Designing a minibinder against an HTH arsR-type domain protein

The target was an HTH arsR-type domain-containing protein from Candidatus Nomurabacteria.

Target sequence: MYMIKNKKKDYIAILAKRLYLVGDAHRIKIICCIMKHKKVCVSDIVKDLGSNIAIVSHHLQVLAKEGILVSDREGKKISYKLNKNNFTTDLKRLICKYK

Starting binder: SIKFNFSKEDREELRSDFKAIIKALRELIKSNGSDEAEEAVDSLESAFESAVEAGNEDAFSFFFQALALAIQLLKKNS

Computed backbone of the complex, before any changes:
């Protein structure tokens, strides 16, 4: 597991915060939607989950701030995709297994 | 609610990944461990098995909360 190999205290603090953020059922559902579609705009996530746009937008911003997601602005649309790092690499192995 | 569709092969892979998580956590505990950190790591196996069996966002949210706690306890002992 890549996320646990780094033993520096500041990295461990970042890891704990990221694990706390993904310890939320709504945020897991959002992440799974993004993993399924590779890159999604906010409105597509709202449609897929049947959730409130303000709530979904807040979760996306929190996840992006902590390096789990990255946003991409293309004109009027903001889209999100999974970031690429040790944490997200391991996260993909643990959740959102679809057939 | 989302159902994660784990095949038999997926479950074996997940258990292998979990063993790697536990090994890495116990290595971190060797340098800074406490009784609370050891207990948190010991309880993770049940949380993991429950998450794999249920295969949904609620069960995995609980597992990640338990894992976050174990990591935070390692931080407190430095």
């Amino acid at each position: 597991m890549y996320m646990i190999k780094n033993k520096k205290k500041d990295y461990i603090a970042i890891l704990a915060k990221r694990l706390y953020l993904v310890g939320d059922a709504h945020r897991i559902k959002i992440i799974c939607c993004i993993m399924k579609h590779k890159k999604v705009c906010v409105s597509d996530i709202v449609k897929d989950l049947g959730s409130n746009i303000a709530i979904v937008s807040h979760h996306l911003q929190v996840l992006a701030k902590e390096g789990i997601l990255v946003s991409d602005r293309e004109g009027k649309k903001i889209s999100y995709k999974l970031n690429k790092n040790n944490f997200t690499t391991d996260l993909k192995r643990l959740i959102c297994k679809y057939k | 609610s989302i159902k994660f569709n784990f095949s038999k092969e997926d479950r074996e892979e997940l258990r292998s990944d979990f063993k790697a998580i536990i090994k890495a956590l116990r290595e971190l505990i060797k340098s800074n461990g406490s009784d609370e950190a050891e207990e948190a790591v010991d309880s993770l196996e049940s949380a993991f098995e429950s998450a794999v069996e249920a295969g949904n966002e609620d069960a995995f949210s609980f597992f990640f909360q338990a894992l976050a706690l174990a990591i935070q306890l390692l931080k407190k002992n430095s």

All structures and binding changes described here were predicted by computation, and none was checked by measurement.

1. The D10E, I21A variant was predicted to bind far less avidly than the starting binder, the initial working design. The longer E10 reached target Y98 and K99, but A21 gave up isoleucine's hydrophobic contact with target M1 and I4. The pose shifted, and binder I2 left target K29 and Y98. Lost nonpolar bulk was a plausible cause, though neither mutation was tested alone.

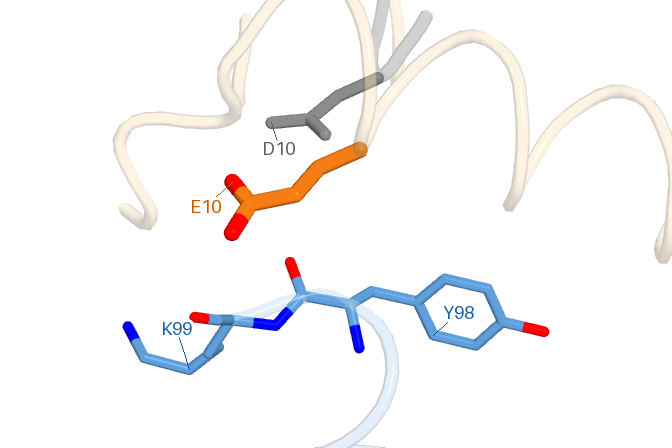
D10E near target Y98 and K99, with the old binder laid onto the new pose (old side chain gray, new orange, target blue). Only one of the repeated predictions is pictured each time, with dashes for its possible hydrogen bonds; a bond that most other predictions lack is treated as absent in the text.

2. For E57M with F60L, the predicted call was binding sharply down. Binder E57 had lain against target A25, I28 and K29, and F60 against target L94 and I95. The mutations removed a charge and an aromatic ring, but no reliable pose emerged to show which mattered.

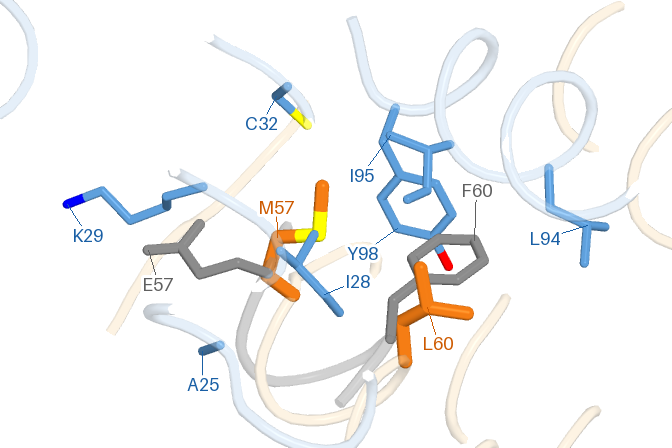
E57M and F60L with target A25, I28, K29, L94 and I95.

3. The set F6Y, I21N, L28I, E57D was computed to be strongly unfavorable. Binder F6, I21 and L28 had touched target K97, M1/I4 and K7, respectively. A polar asparagine might have suited the nonpolar patch poorly, and D57 had less reach than glutamate, but the complex was too uncertain to tell.

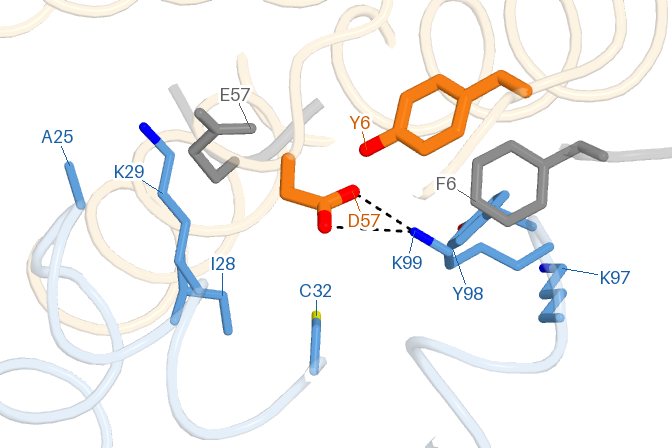
E57D and F6Y with target A25, I28, K29 and K97.

4. The L14F, A68S variant was expected to bind much less avidly than the working design. Binder L14 had rested on target L94, and A68 on target L19 and Y20. One site gained bulk and the other a hydroxyl; without a dependable pose, neither could be blamed.

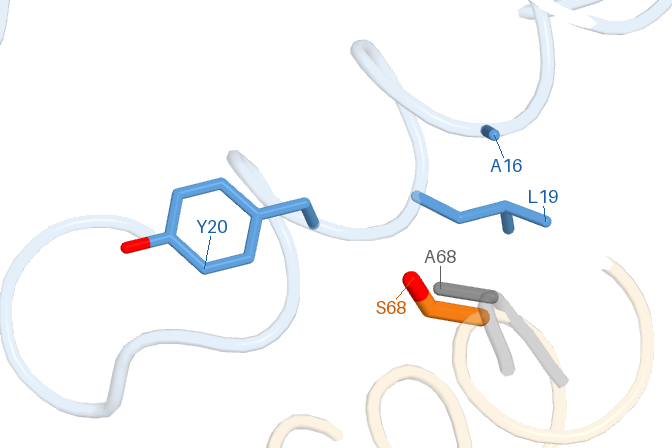
A68S with target A16, L19 and Y20.

5. The computed call on N5R with A24S was a steep drop in binding. Binder N5 had formed a backbone-to-backbone hydrogen bond with target K97 and touched target K99, while A24 only grazed target I4. Arginine might have been repelled by those lysines, though the binder could not be placed with confidence.

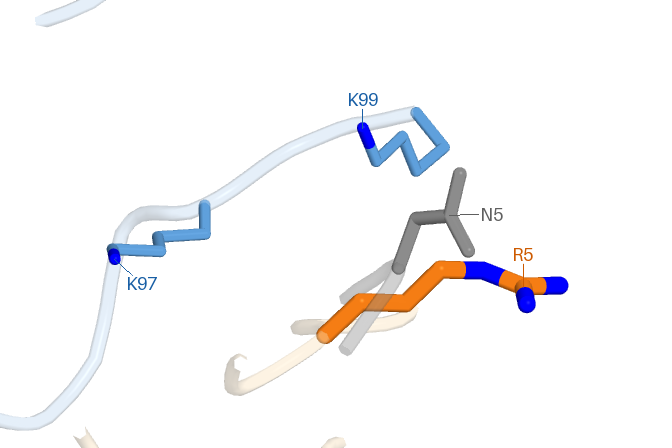
N5R with target K97 and K99.

6. Pairing F6M with E57R was predicted to be highly unfavorable. Binder F6 lost the ring that had met target K97, and position 57 turned positive beside target K29. Charge repulsion was conceivable, but the new contacts remained unresolved.

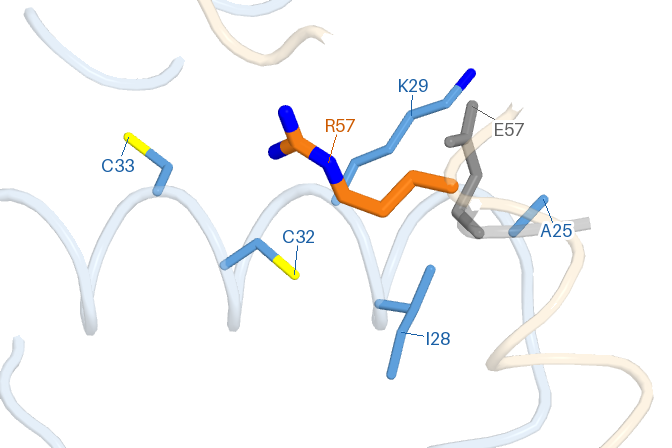
E57R with target A25, I28 and K29.

7. The L14T, S61V variant was modelled as a far weaker binder, with no trustworthy pose. Threonine offered less hydrophobic surface than leucine had presented to target L94. Binder S61 had sat against the target loop at G23 and D24, where branched valine might not have fitted.

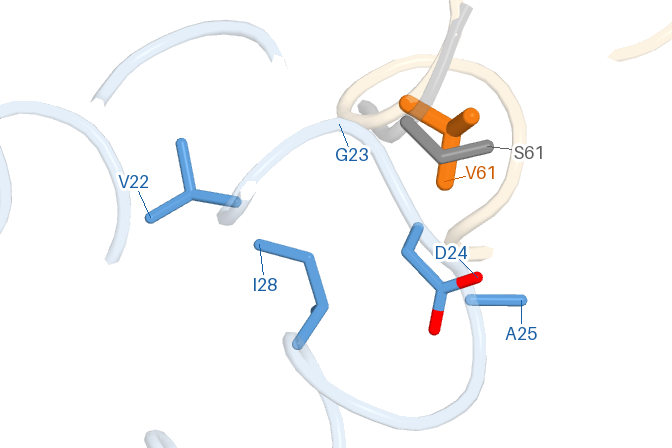
S61V with target G23 and D24.

8. For D17L, L28K, F60Y and A68G, predicted binding went far down. Leucine could not keep binder D17's salt bridge to target R93, and K28 put a positive charge where leucine had met target K7. Y60 added a hydroxyl near target L94 and I95, while G68 removed the methyl facing target L19 and Y20. No convincing pose separated these possible costs.

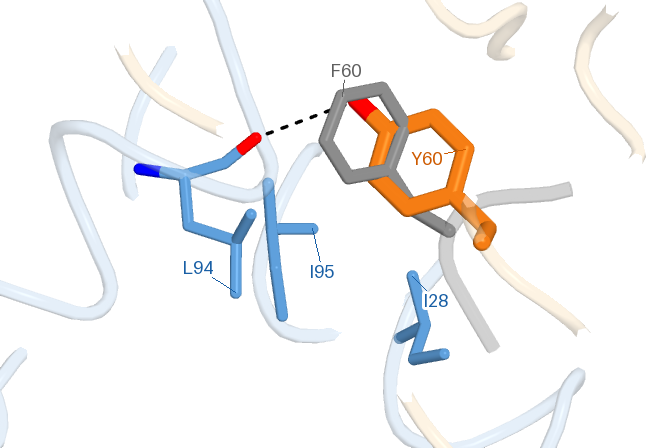
F60Y with target I28, L94 and I95.

9. Together, D10E, D17S, A20M and I71V were strongly unfavorable in the prediction, which settled on no clear pose. Binder D10 and A20 had made little or no target contact. The likelier costs were removing the charge paired with target R93 and trimming binder I71, which had touched target L15 and A16.

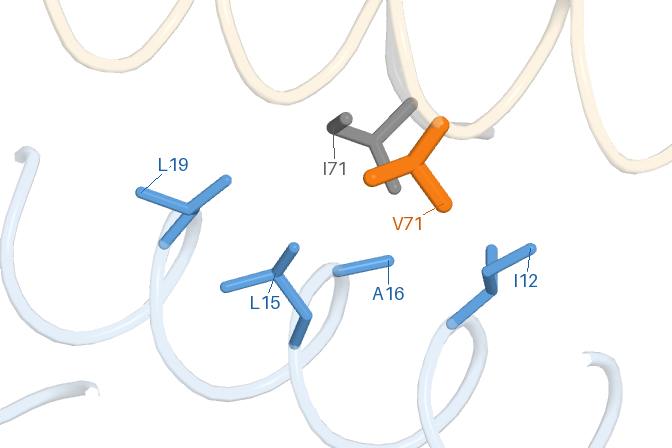
I71V with target L15 and A16.

10. The F6Y, S7Q, D10N, E57V variant was predicted to bind less avidly than the working design. Binder N10 hydrogen-bonded to the backbone of target K99, but Y6 left target K97, Q7 made no lasting contact, and V57 retained only target K29. The pose shifted and binder N5 lost its backbone bond to target K97, losses that apparently outweighed the gains.

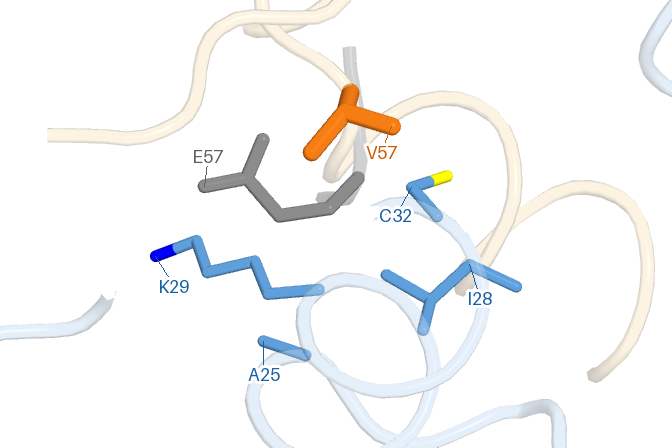
E57V with target A25, I28 and K29.

11. The call for I71L with K75H was predicted binding up. In the binder's third helix, L71 kept target L15 and A16 and added I12. H75 kept target A13 and reached target K9, hydrogen-bonding to its backbone. Binder E57 also gained a salt bridge to target K29. Better fit along this target helix probably helped, although the credit could not be divided. This became the working design.

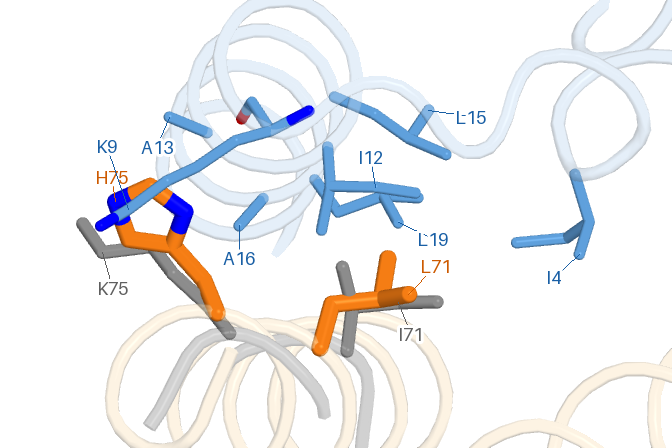
I71L and K75H with target K9, I12, A13, L15 and A16.

12. L67M with A68L was computed to be very unfavorable. Binder M67 only brushed target L19, against which leucine had nestled, while L68 added target A16 to L19 and Y20. The pose moved, and binder I2 and F4 lost contacts, suggesting that the larger residue 68 had displaced the helix.

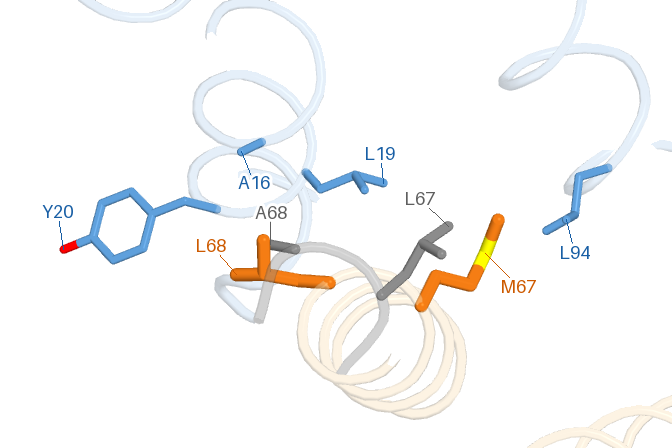
A68L and L67M with target A16, L19, Y20 and L94.

13. The L28F, Q65V variant was expected to bind much less avidly than the working design. Valine could not supply binder Q65's side-chain hydrogen bond to the backbone of target G23, and F28 added bulk near target K7. With the pose uncertain, both explanations stayed tentative.

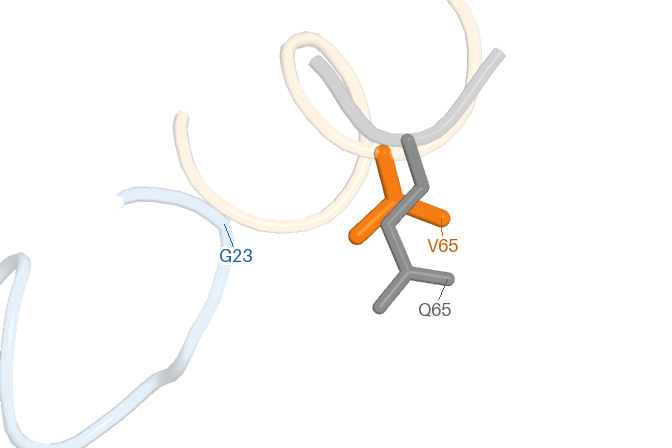
Q65V with target G23.

14. For I2F with S7N, the forecast was binding sharply down. Binder F2 kept target K29, C32 and Y98 and added C33, while position 7 stayed clear of the target. Binder E57 lost its salt bridge to target K29, and N5 left target K99, but these changes hardly explained so large a fall.

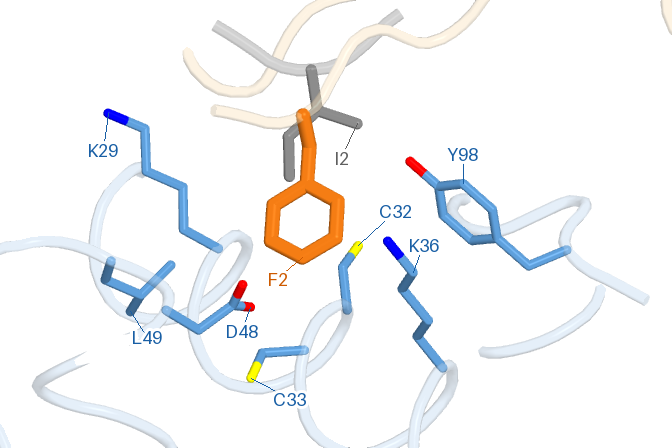
I2F with target K29, C32, C33 and Y98.

15. Combining E13D and F64V was predicted to be deeply unfavorable. The shorter D13 lost the salt bridge to target R93. Binder F64 had occupied a hydrophobic pocket lined by target L19, V22, I28, L91, L94 and I95; valine lost I28, L91, L94 and I95, and the pose shifted. An underfilled pocket was a likely contributor.

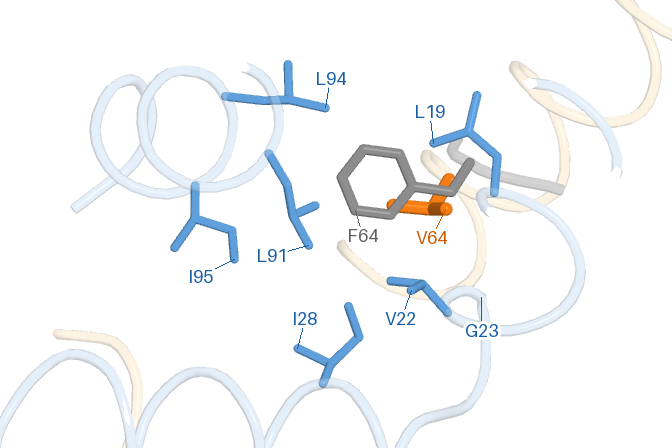
F64V with target L19, V22, I28, L91, L94 and I95.

16. The D17I, F64Y variant was modelled as binding far less avidly, and its placement was unreliable. I17 could not pair with target R93, and Y64 carried a hydroxyl to the nonpolar pocket, where burial without a hydrogen-bond partner would be costly.

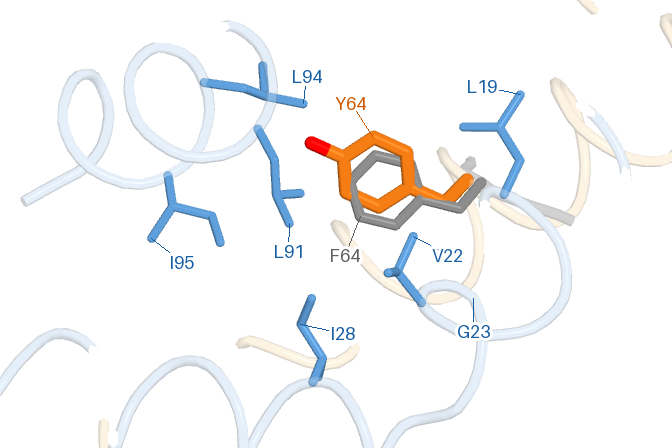
F64Y with target L19, V22, I28, L91, L94 and I95.

17. The predicted call for R11K with A68S was binding up. Binder position 11 had no stable target contact before or after. S68 kept target L19 and Y20 and hydrogen-bonded to the backbone of target A16, while binder Q65 gained a bond to the backbone of target Y20. Serine apparently added a polar contact without crowding. This hinted that L14F had been the problem in variant 4, although the background differed. Both mutations entered the working design.

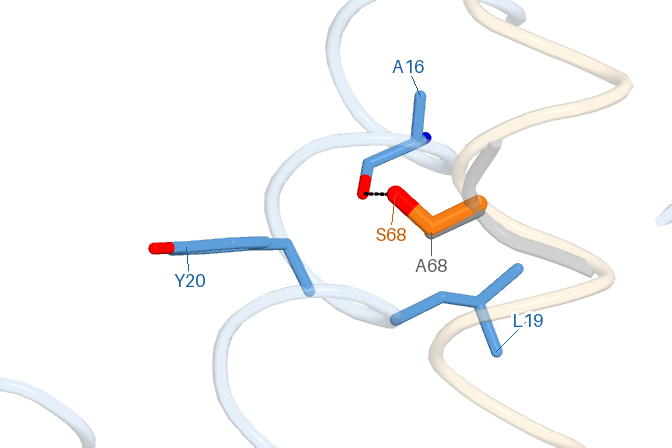
A68S with target A16, L19 and Y20.

18. The set D10E, I21M, E39P, V52I was computed to be favorable. Binder D10 had only skimmed target K97, whereas the longer E10 formed a salt bridge with it. M21 kept target I4 but left M1, which binder F48 now touched; binder F4 gained target I28. P39 and I52, in the second helix, made no regular target contact. D10E had also appeared in variants 1 and 9, so any benefit seemed to depend on context. All four were carried forward.

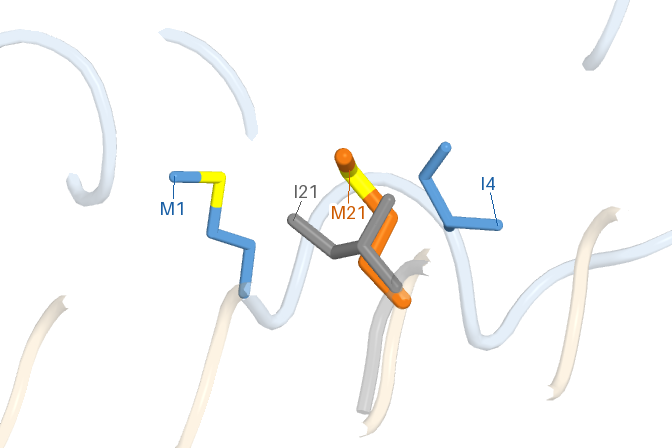
I21M with target M1 and I4.

19. The F64Y, L67K variant was predicted to bind far less avidly than the working design, with no credible pose. It again added a hydroxyl at the hydrophobic pocket, and put a charge where binder L67 had met target L19. Either change could have clashed with this nonpolar surface.

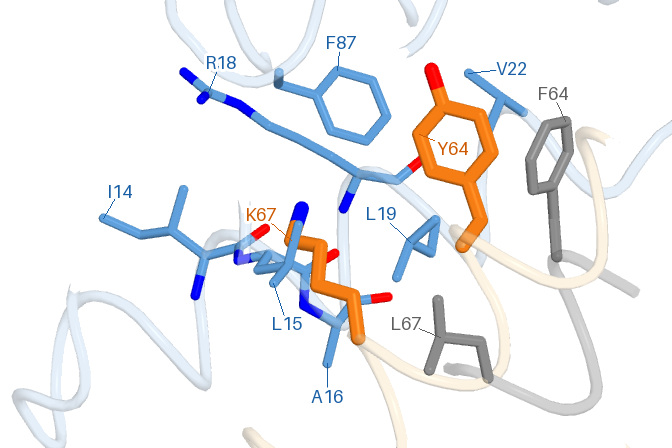
F64Y and L67K near target L15, L19 and V22, with the variant laid onto the earlier design's pose.

Variant 18 was the best overall, with a confidently modelled interface and far better predicted binding than the start. It carried D10E, R11K, I21M, E39P, V52I, A68S, I71L and K75H.

Final binder: SIKFNFSKEEKEELRSDFKAMIKALRELIKSNGSDEAEPAVDSLESAFESAIEAGNEDAFSFFFQALSLALQLLHKNS

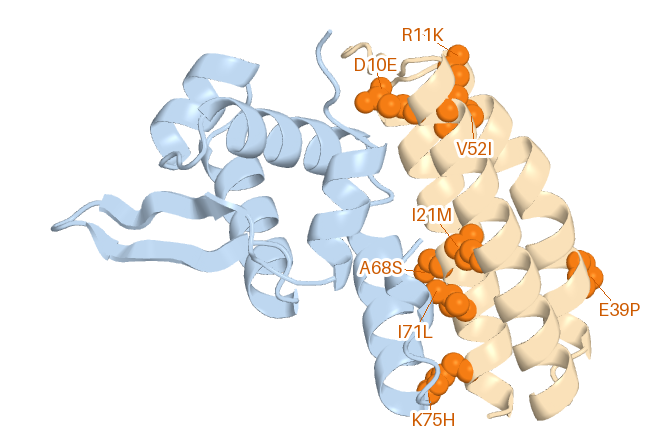
The final complex, with the target pale blue, the binder pale orange and side chains that differ from the start as orange spheres.

Since mutations always came in groups, the preferences at single positions remained inferences. The predictions favored a hydrophobic core on the binder's third helix: F64 in the target pocket, F60 against target L94 and I95, L67 on target L19, and L71 along target I12, L15 and A16. They favored small residues at binder 61 and 68, with S68, Q65 and H75 hydrogen-bonding to the target backbone.

Around that core, they favored acidic binder residues E10, D17 and E57, paired with target K97, R93 and K29. Binder I2 and F4 covered target C32, N5 bonded to the backbone of target K97, and nonpolar L14 and M21 met target L94 and I4. The predictions disfavored variants that shrank or hydroxylated binder F64, removed the acid at 17, replaced E57, placed leucine at 68, or brought positive charge up to the target's lysines.